Mutating a minibinder against archease

The target is the protein archease from Saccharolobus solfataricus.

Target sequence: MRQFEFFEHTADVGIKSYGRSLEEAFSNAALGVFEVITDTSKVRPVEYREIYLNGYDLENLLYKWIEELLYYYDSELMIFSKFDLMIDQDSITLEGKAWGERFNDKIHERRTVVKAMTYHQLSIEKTESGYVITFVVDI

Starting binder sequence: DPEFKDFMHAASPLVRMYMANGSKEETEALIDELEGLKPKFTEEQQAKLQTMLDNYRDMLAQQ

Folding the sequences together gives this model.
Amino acid sequence: MRQFEFFEHTADVGIKSYGRSLEEAFSNAALGVFEVITDTSKVRPVEYREIYLNGYDLENLLYKWIEELLYYYDSELMIFSKFDLMIDQDSITLEGKAWGERFNDKIHERRTVVKAMTYHQLSIEKTESGYVITFVVDI
Amino acid sequence: DPEFKDFMHAASPLVRMYMANGSKEETEALIDELEGLKPKFTEEQQAKLQTMLDNYRDMLAQQ
């Protein structure tokens, strides 16, 4: 008789992103999220959306950054592969452009639905070589 | 139009919260309710809203 067993449950995906600057780390965090959704190497950076955000702290700014990009995915089917960002750490603001294109089934792979960005295990760590961001998305 | 933009930015995280935490039936009901609001908006705005709601329905079908 088996004492117990494990079963598949709704999964999370942990993302760790790196950058020499905070802007690079935020950009790579966004790239990681879209890599869950599709193969970002197939996403041409031919259209952009302008992003302007403020947050309470850098973690909240990161949360808002990912949520804003998911908003454009939801509202316009935009998928992104390149980012031009400026972050002001004193005012906790982000501005810039997210570059990509509209999802096209003939070009882009349908991978996984990202349901939510979470604060679970969210951290932004400054290191000697730059920044490391860790966070979890629900799928 | 700032009122439409605010509406869309409020609707998106609300639907995503239902997708993450709620039942498929509750999420579908929310999507239907949002769709019922289309007549309040311009033709261009209705098309943008419909695109977003269609995308959510496709996401639910993938689950």
């Amino acid at each position: 008789m088996r004492q117990f067993e494990f079963f598949e449950h709704t999964a999370d995906v942990g993302i760790k992103s790196y950058g020499r600057s905070l802007e690079e780390a935020f950009s790579n965090a966004a790239l990681g999220v879209f890599e869950v959704i599709t193969d970002t190497s197939k996403v041409r950076p031919v259209e952009y959306r302008e992003i302007y955000l403020n947050g309470y702290d850098l973690e909240n700014l990161l949360y808002k950054w990912i949520e804003e990009l998911l908003y454009y995915y939801d509202s316009e089917l935009m998928i992104f592969s390149k980012f031009d960002l400026m972050i002001d750490q004193d005012s906790i603001t982000l501005e810039g452009k997210a570059w990509g294109e509209r999802f096209n089934d003939k070009i882009h792979e349908r991978r996984t639905v990202v349901k939510a960005m979470t604060y679970h295990q969210l951290s932004i760590e400054k290191t000697e070589s730059g920044y490391v961001i860790t966070f979890v998305v629900d799928i | 139009d700032p009122e439409f933009k605010d509406f869309m930015h409020a609707a998106s995280p609300l639907v995503r919260m239902y997708m993450a935490n709620g039942s498929k039936e509750e999420t579908e009901a929310l999507i239907d309710e949002l769709e019922g609001l289309k007549p309040k908006f311009t033709e261009e705005q209705q098309a943008k809203l419909q695109t977003m709601l269609d995308n959510y329905r496709d996401m639910l079908a993938q689950q």

All structures and binding outcomes here are computed predictions rather than measurements.

The first mutant has phenylalanine in place of the binder's Met8, which lies in helix 1 against the target's Tyr71. From what the model says, this mutation likely diminishes binding greatly, and the starting design remains the current lead. No reliable bound structure emerges, so contacts cannot explain the loss. A rigid ring may simply not fit where flexible methionine does.

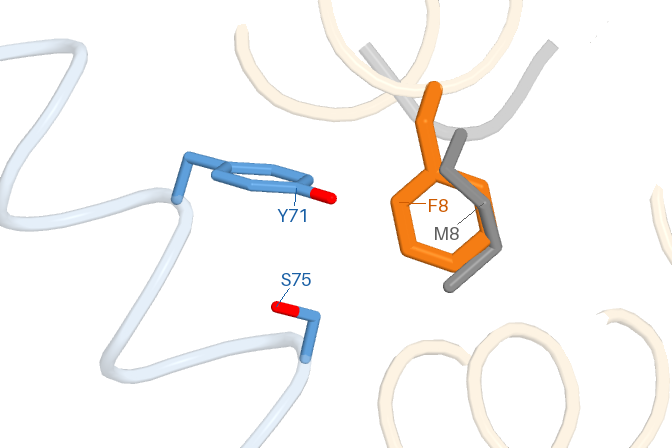
Phenylalanine (orange) in place of the binder's Met8 (gray), with the target's Tyr71 and Ser75 in blue. Only one of the repeated predictions is pictured each time, with dashes for its possible hydrogen bonds; the description keeps to bonds found in a majority of the models.

The next mutant has arginine in place of both Pro2 and His9, and leucine in place of Tyr56. Pro2 has no lasting target contact, while His9 hydrogen-bonds to the target's Glu68 and touches its Tyr71. Tyr56, in helix 3, rests against and hydrogen-bonds to the target's Asp74. The complex is predicted to be tighter, and this mutant becomes the current lead. Arg9 keeps the Tyr71 contact, forms a salt bridge with Glu68 and hydrogen-bonds to the target's Tyr72. Leu56 touches Asp74 without a hydrogen bond, and Arg2 stays unengaged. The new charge pair is a plausible cause, though the mutations' effects cannot be separated.

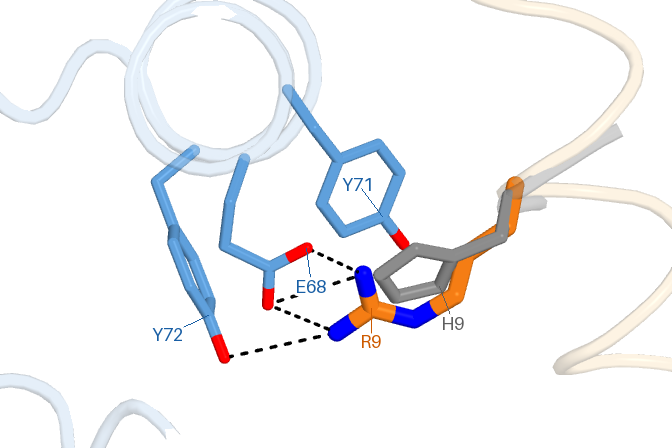
Arginine in place of the binder's His9, with the target's Glu68, Tyr71 and Tyr72.

Now leucine goes in place of Met19, phenylalanine in place of Leu56 and tyrosine in place of Asp58. Met19 grazes the target's Lys115, Leu56 meets its Asp74, and Asp58 has no regular partner. This mutant may well bind slightly more tightly in the model, and all three mutations carry forward. Leu19 and Phe56 keep their predecessors' contacts, while Tyr58 reaches the target's Arg110. Aromatic rings often lie well against arginine, which could contribute to the shared gain.

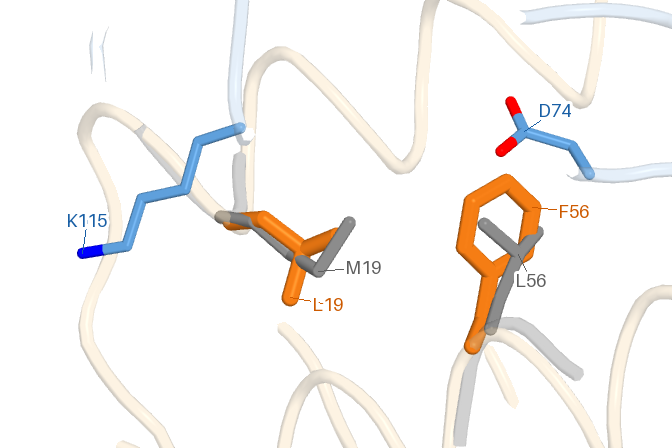
Phenylalanine in place of the binder's Leu56 and leucine in place of its Met19, with the target's Asp74 and Lys115.

Another mutant puts arginine in place of Pro13, glutamine in place of Thr51 and lysine in place of Phe56. Pro13 brushes the target's Glu67, Thr51 skims its Asp74, Ser75, Glu76 and Arg102, and Phe56 leans on its Asp74. With these mutations, the complex is expected to form far less readily, so the current lead stands. Arg13 hydrogen-bonds to the target's Tyr63 and Gln51 to its Ser75 backbone, while Lys56 forms a salt bridge with Asp74. However, the binder's Arg16 picks up Glu67 and loses both its packing against Asp74 and its hydrogen bond to the target's Val114 backbone. Attractive new contacts may come at the cost of better existing ones.

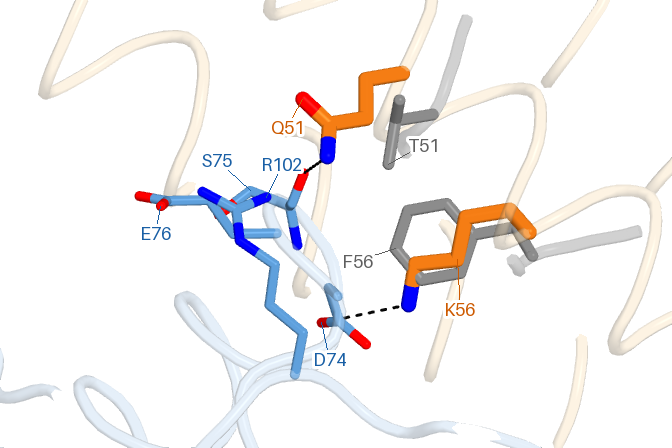
Glutamine in place of the binder's Thr51 and lysine in place of its Phe56, with the target's Asp74, Ser75, Glu76 and Arg102.

Next comes isoleucine in place of Thr51, the helix 3 residue that skims the target around Ser75. Next to the current lead, this mutant is predicted to bind slightly better, and it takes over. Ile51 settles against the target's Leu77. Isoleucine branches like threonine but is longer and nonpolar, so it probably adds a small hydrophobic contact.

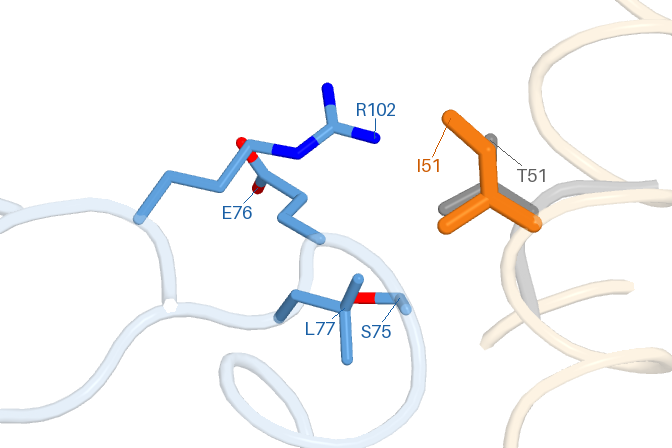
Isoleucine in place of the binder's Thr51, with the target's Ser75, Glu76, Leu77 and Arg102.

Also in helix 3, a mutant has leucine in place of Met52, isoleucine in place of Phe56 and arginine in place of Met59. Met52 lies against the target's Asp74 and Ser75, Phe56 against its Asp74, and Met59 against its Tyr73 and Val113. The computed call is greatly weakened binding, and none of the mutations is kept. The model cannot place this binder with confidence, leaving no contacts to show which change is responsible.

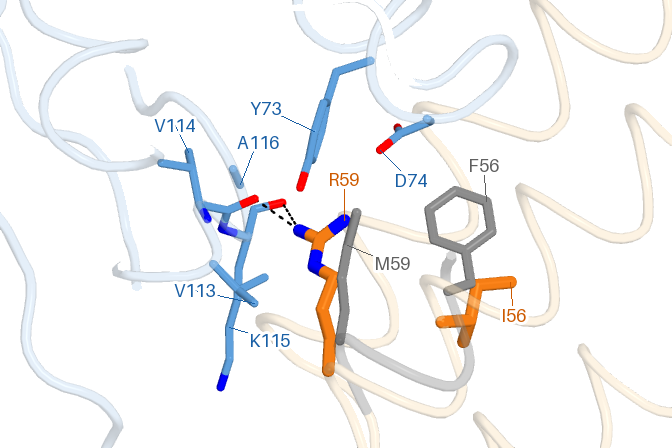
Arginine in place of the binder's Met59 and isoleucine in place of its Phe56, with target residues including Tyr73, Asp74 and Val113.

The following mutant has tyrosine in place of Glu3, which sits early in helix 1 without a stable target contact. From what the model says, this likely has little effect on binding, and Glu3 stays. Tyr3 finds no partner either, suggesting that this position lies outside the interface.

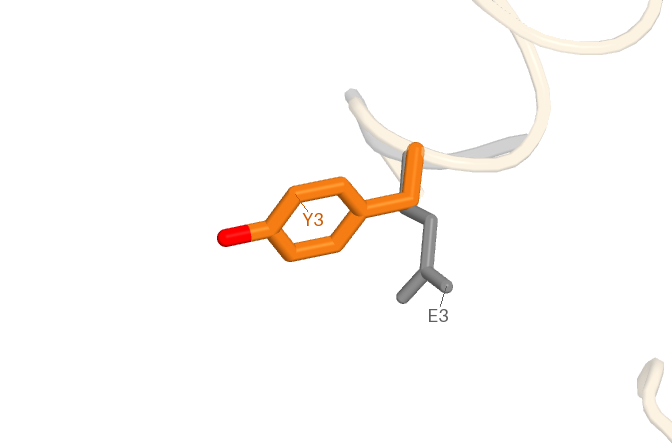
Tyrosine in place of the binder's Glu3, with no target residue near enough to draw.

Arginine now goes in place of Met59 on its own, replacing the side chain that meets the target's Tyr73 and Val113. The modelled complex is far less tight than that of the current lead, which is retained. Arg59 leaves Val113, touches the target's Tyr73 and Leu77, and forms a salt bridge with its Asp74. The binder shifts, and its Arg9 loses the target's Tyr71 and Tyr72. This mutation alone is enough for a large predicted loss, probably because its charge seeks Asp74 and abandons a nonpolar contact that helps position the binder.

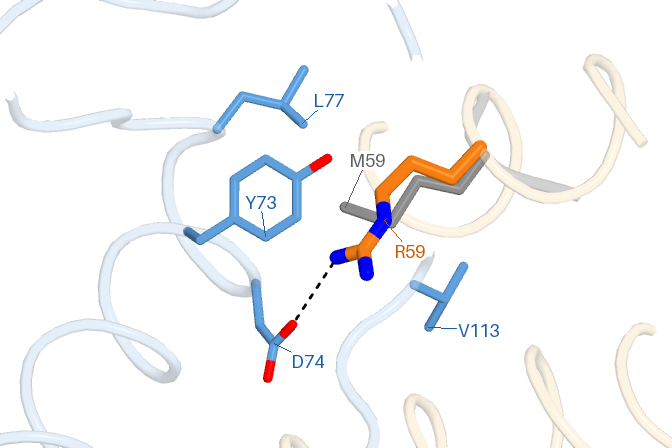
Arginine in place of the binder's Met59, with the old binder laid onto the new pose beside the target's Tyr73, Asp74, Leu77 and Val113.

The next mutant has tyrosine in place of Lys40, valine in place of Ile51 and methionine in place of Gln62. Lys40, in helix 2, has no persistent target contact, while Ile51 touches the target's Leu77 and Gln62 its Val113. In the model, this mutant may well bind about as tightly as the current lead, and it is set aside. Tyr40 stays unengaged, Val51 loses Leu77 and Met62 only grazes Val113. New hydrogen bonds elsewhere, including from the binder's Tyr58 to the target's Arg110, may offset the lost packing.

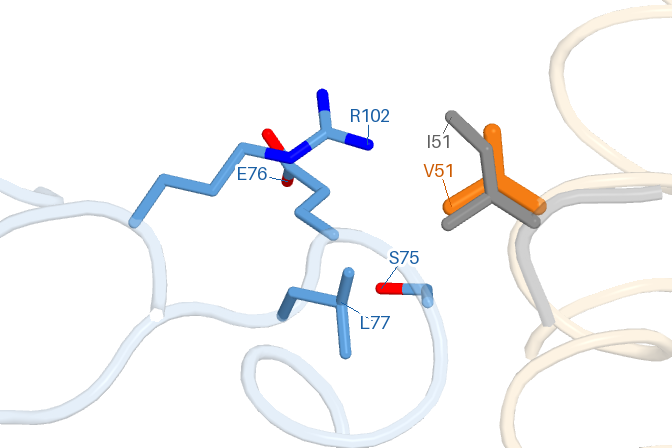
Valine in place of the binder's Ile51, with the target's Ser75, Glu76, Leu77 and Arg102.

At the binder's tail, glutamate goes in place of Gln63, which rests on the target's Lys115. With this mutation, the complex is expected to form about as readily, so Gln63 remains. Glu63 keeps the contact and adds a salt bridge to Lys115, while the binder's Arg9 loses its hydrogen bond to the target's Tyr72. A charge pair at a chain end may gain little because water competes for both partners.

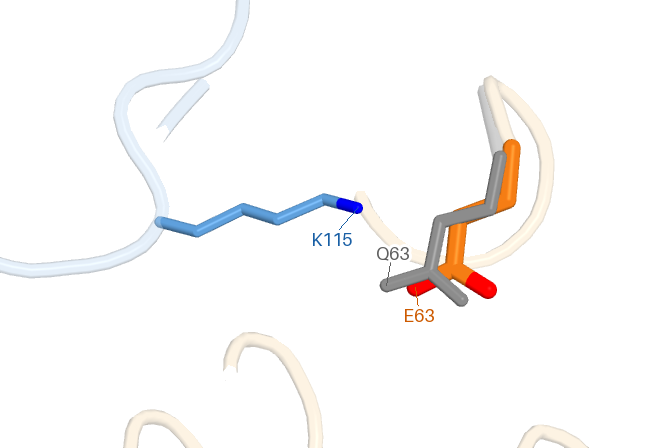
Glutamate in place of the binder's Gln63, with the target's Lys115.

Another mutant has tyrosine in place of Ser12, tryptophan in place of Ile51 and arginine in place of Met59. Ser12, in helix 1, touches the target's Tyr71 and hydrogen-bonds to its Asp74. Ile51 meets the target's Leu77, and Met59 its Tyr73 and Val113. Next to the current lead, this mutant is predicted to bind far worse, and it is dropped. Tyr12 hydrogen-bonds to Asp74, Trp51 bonds to that residue's backbone, and Arg59 forms a salt bridge with it. The binder shifts, its Met8 leaving Tyr71 and its Arg16 leaving the target's Leu70. Arg59 could account for the loss, so the aromatic residues cannot be judged separately.

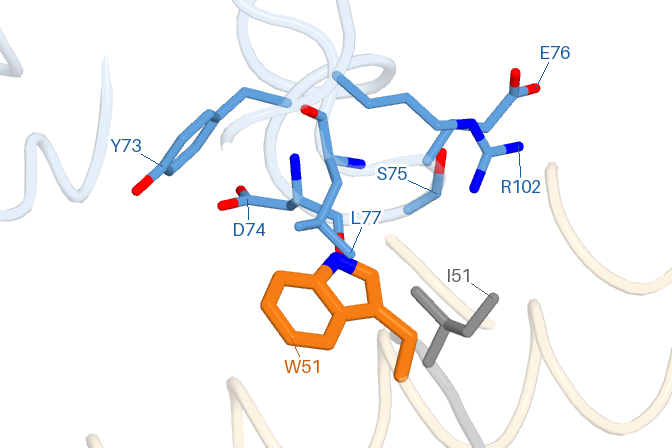
Tryptophan in place of the binder's Ile51, with the target's Tyr73 through Leu77 and Arg102.

Next, alanine goes in place of Ser12, the neighbor of the target's Tyr71 and Asp74. The computed call is slightly improved binding, making this the current lead. Ala12 keeps the Tyr71 contact but cannot hydrogen-bond to Asp74 through its side chain. Elsewhere, the binder's Ala20 meets the target's Lys115, and the binder's Asn55 bonds to the Asp74 backbone. Serine's hydrogen bond may not repay the cost of taking its hydroxyl out of water.

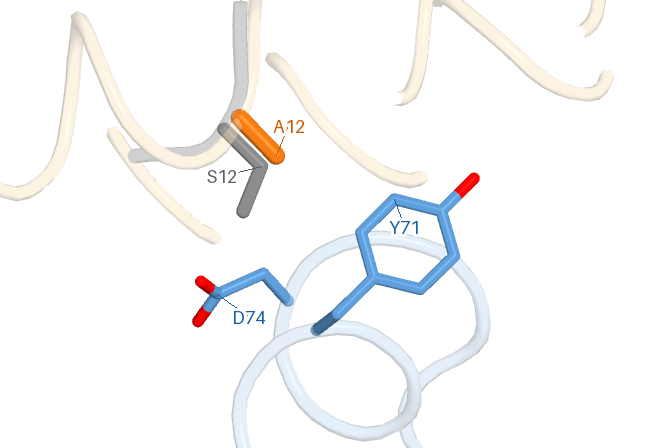
Alanine in place of the binder's Ser12, with the target's Tyr71 and Asp74.

In helix 3, asparagine goes in place of Lys48, which just brushes the target's Ser75. From what the model says, binding is likely about unchanged, and Lys48 stays. Asn48 makes the same marginal contact, so neither side chain appears to contribute much.

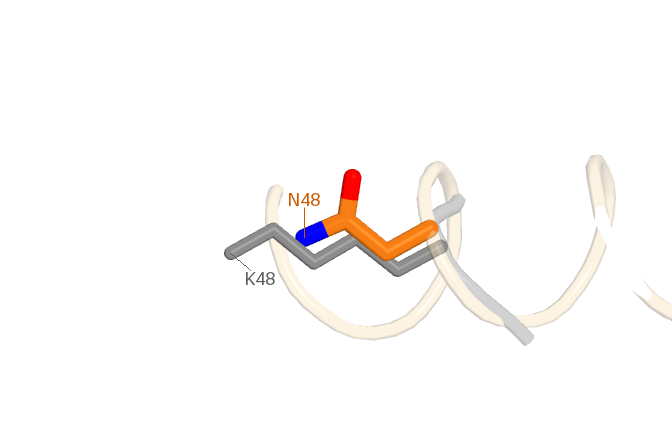
Asparagine in place of the binder's Lys48, with the target's Ser75.

A further mutant has tyrosine in place of Ala12, asparagine in place of Met59 and tryptophan in place of Gln63. Ala12 touches the target's Tyr71, Met59 its Tyr73 and Val113, and Gln63 its Lys115. The predicted complex is far less tight, and the current lead holds. Tyr12 hydrogen-bonds to the target's Asp74 and the backbone of its Leu70 and Tyr71, but Asn59 loses Tyr73 and Trp63 hardly reaches Lys115. The binder's Arg16 trades its Asp74 salt bridge for one with the target's Glu67. Bulky Tyr12 may displace Arg16, though losing methionine could matter as much.

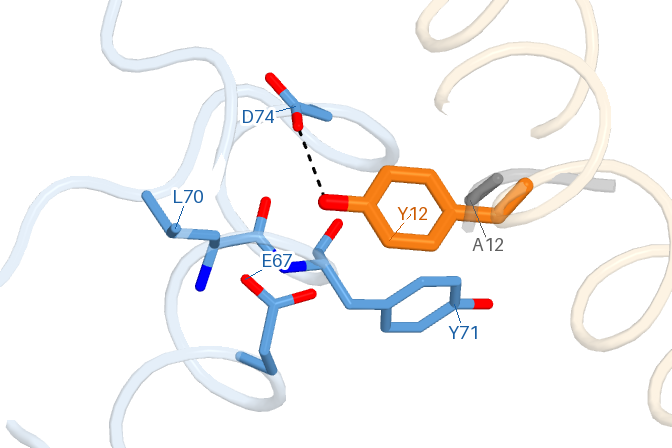
Tyrosine in place of the binder's Ala12, with the target's Glu67, Leu70, Tyr71 and Asp74.

The best design overall carries Arg2, Arg9, Ala12, Leu19, Ile51, Phe56 and Tyr58. It is predicted to bind far better than the starting design, and its interface is modelled with confidence.

Final binder sequence: DREFKDFMRAAAPLVRMYLANGSKEETEALIDELEGLKPKFTEEQQAKLQIMLDNFRYMLAQQ

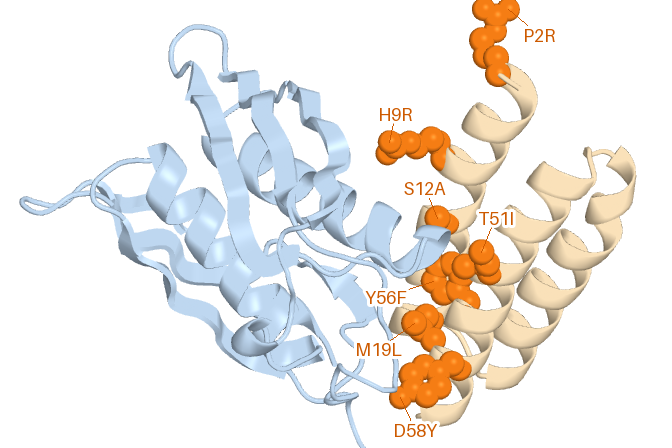
The whole final complex, with the target pale blue, the binder pale orange and side chains that differ from the start as orange spheres.

The predictions favor a binder whose helices 1 and 3 surround the target's Asp74. In helix 1, they favor Arg16 paired with Asp74 and bonded to the backbone of the target's Val114 and Lys115, Arg9 paired with the target's Glu68, and a small Ala12 against its Tyr71. Met8 is worth keeping, although it has no steady contact in the final model. In helix 3, they favor mostly nonpolar surfaces: Ile51 against the target's Leu77, Met52 and Phe56 beside its Asp74, Tyr58 against its Arg110, and Met59 across its Tyr73 and Val113, with Asn55 supplying hydrogen bonds to the target's backbone. Of these binder positions, only 8, 12, 51 and 59 are tested by single mutations.

The predictions disfavor phenylalanine at binder position 8 and arginine at 59 and, less certainly, tyrosine at 12 and lysine at 56. Every much weaker mutant that can be placed on the target adds a polar partner for Asp74 and has the binder's Arg16 pairing with the target's Glu67. They therefore favor preserving Arg16's arrangement and extending nonpolar contact nearby over crowding Asp74 with more charges and hydrogen bonds.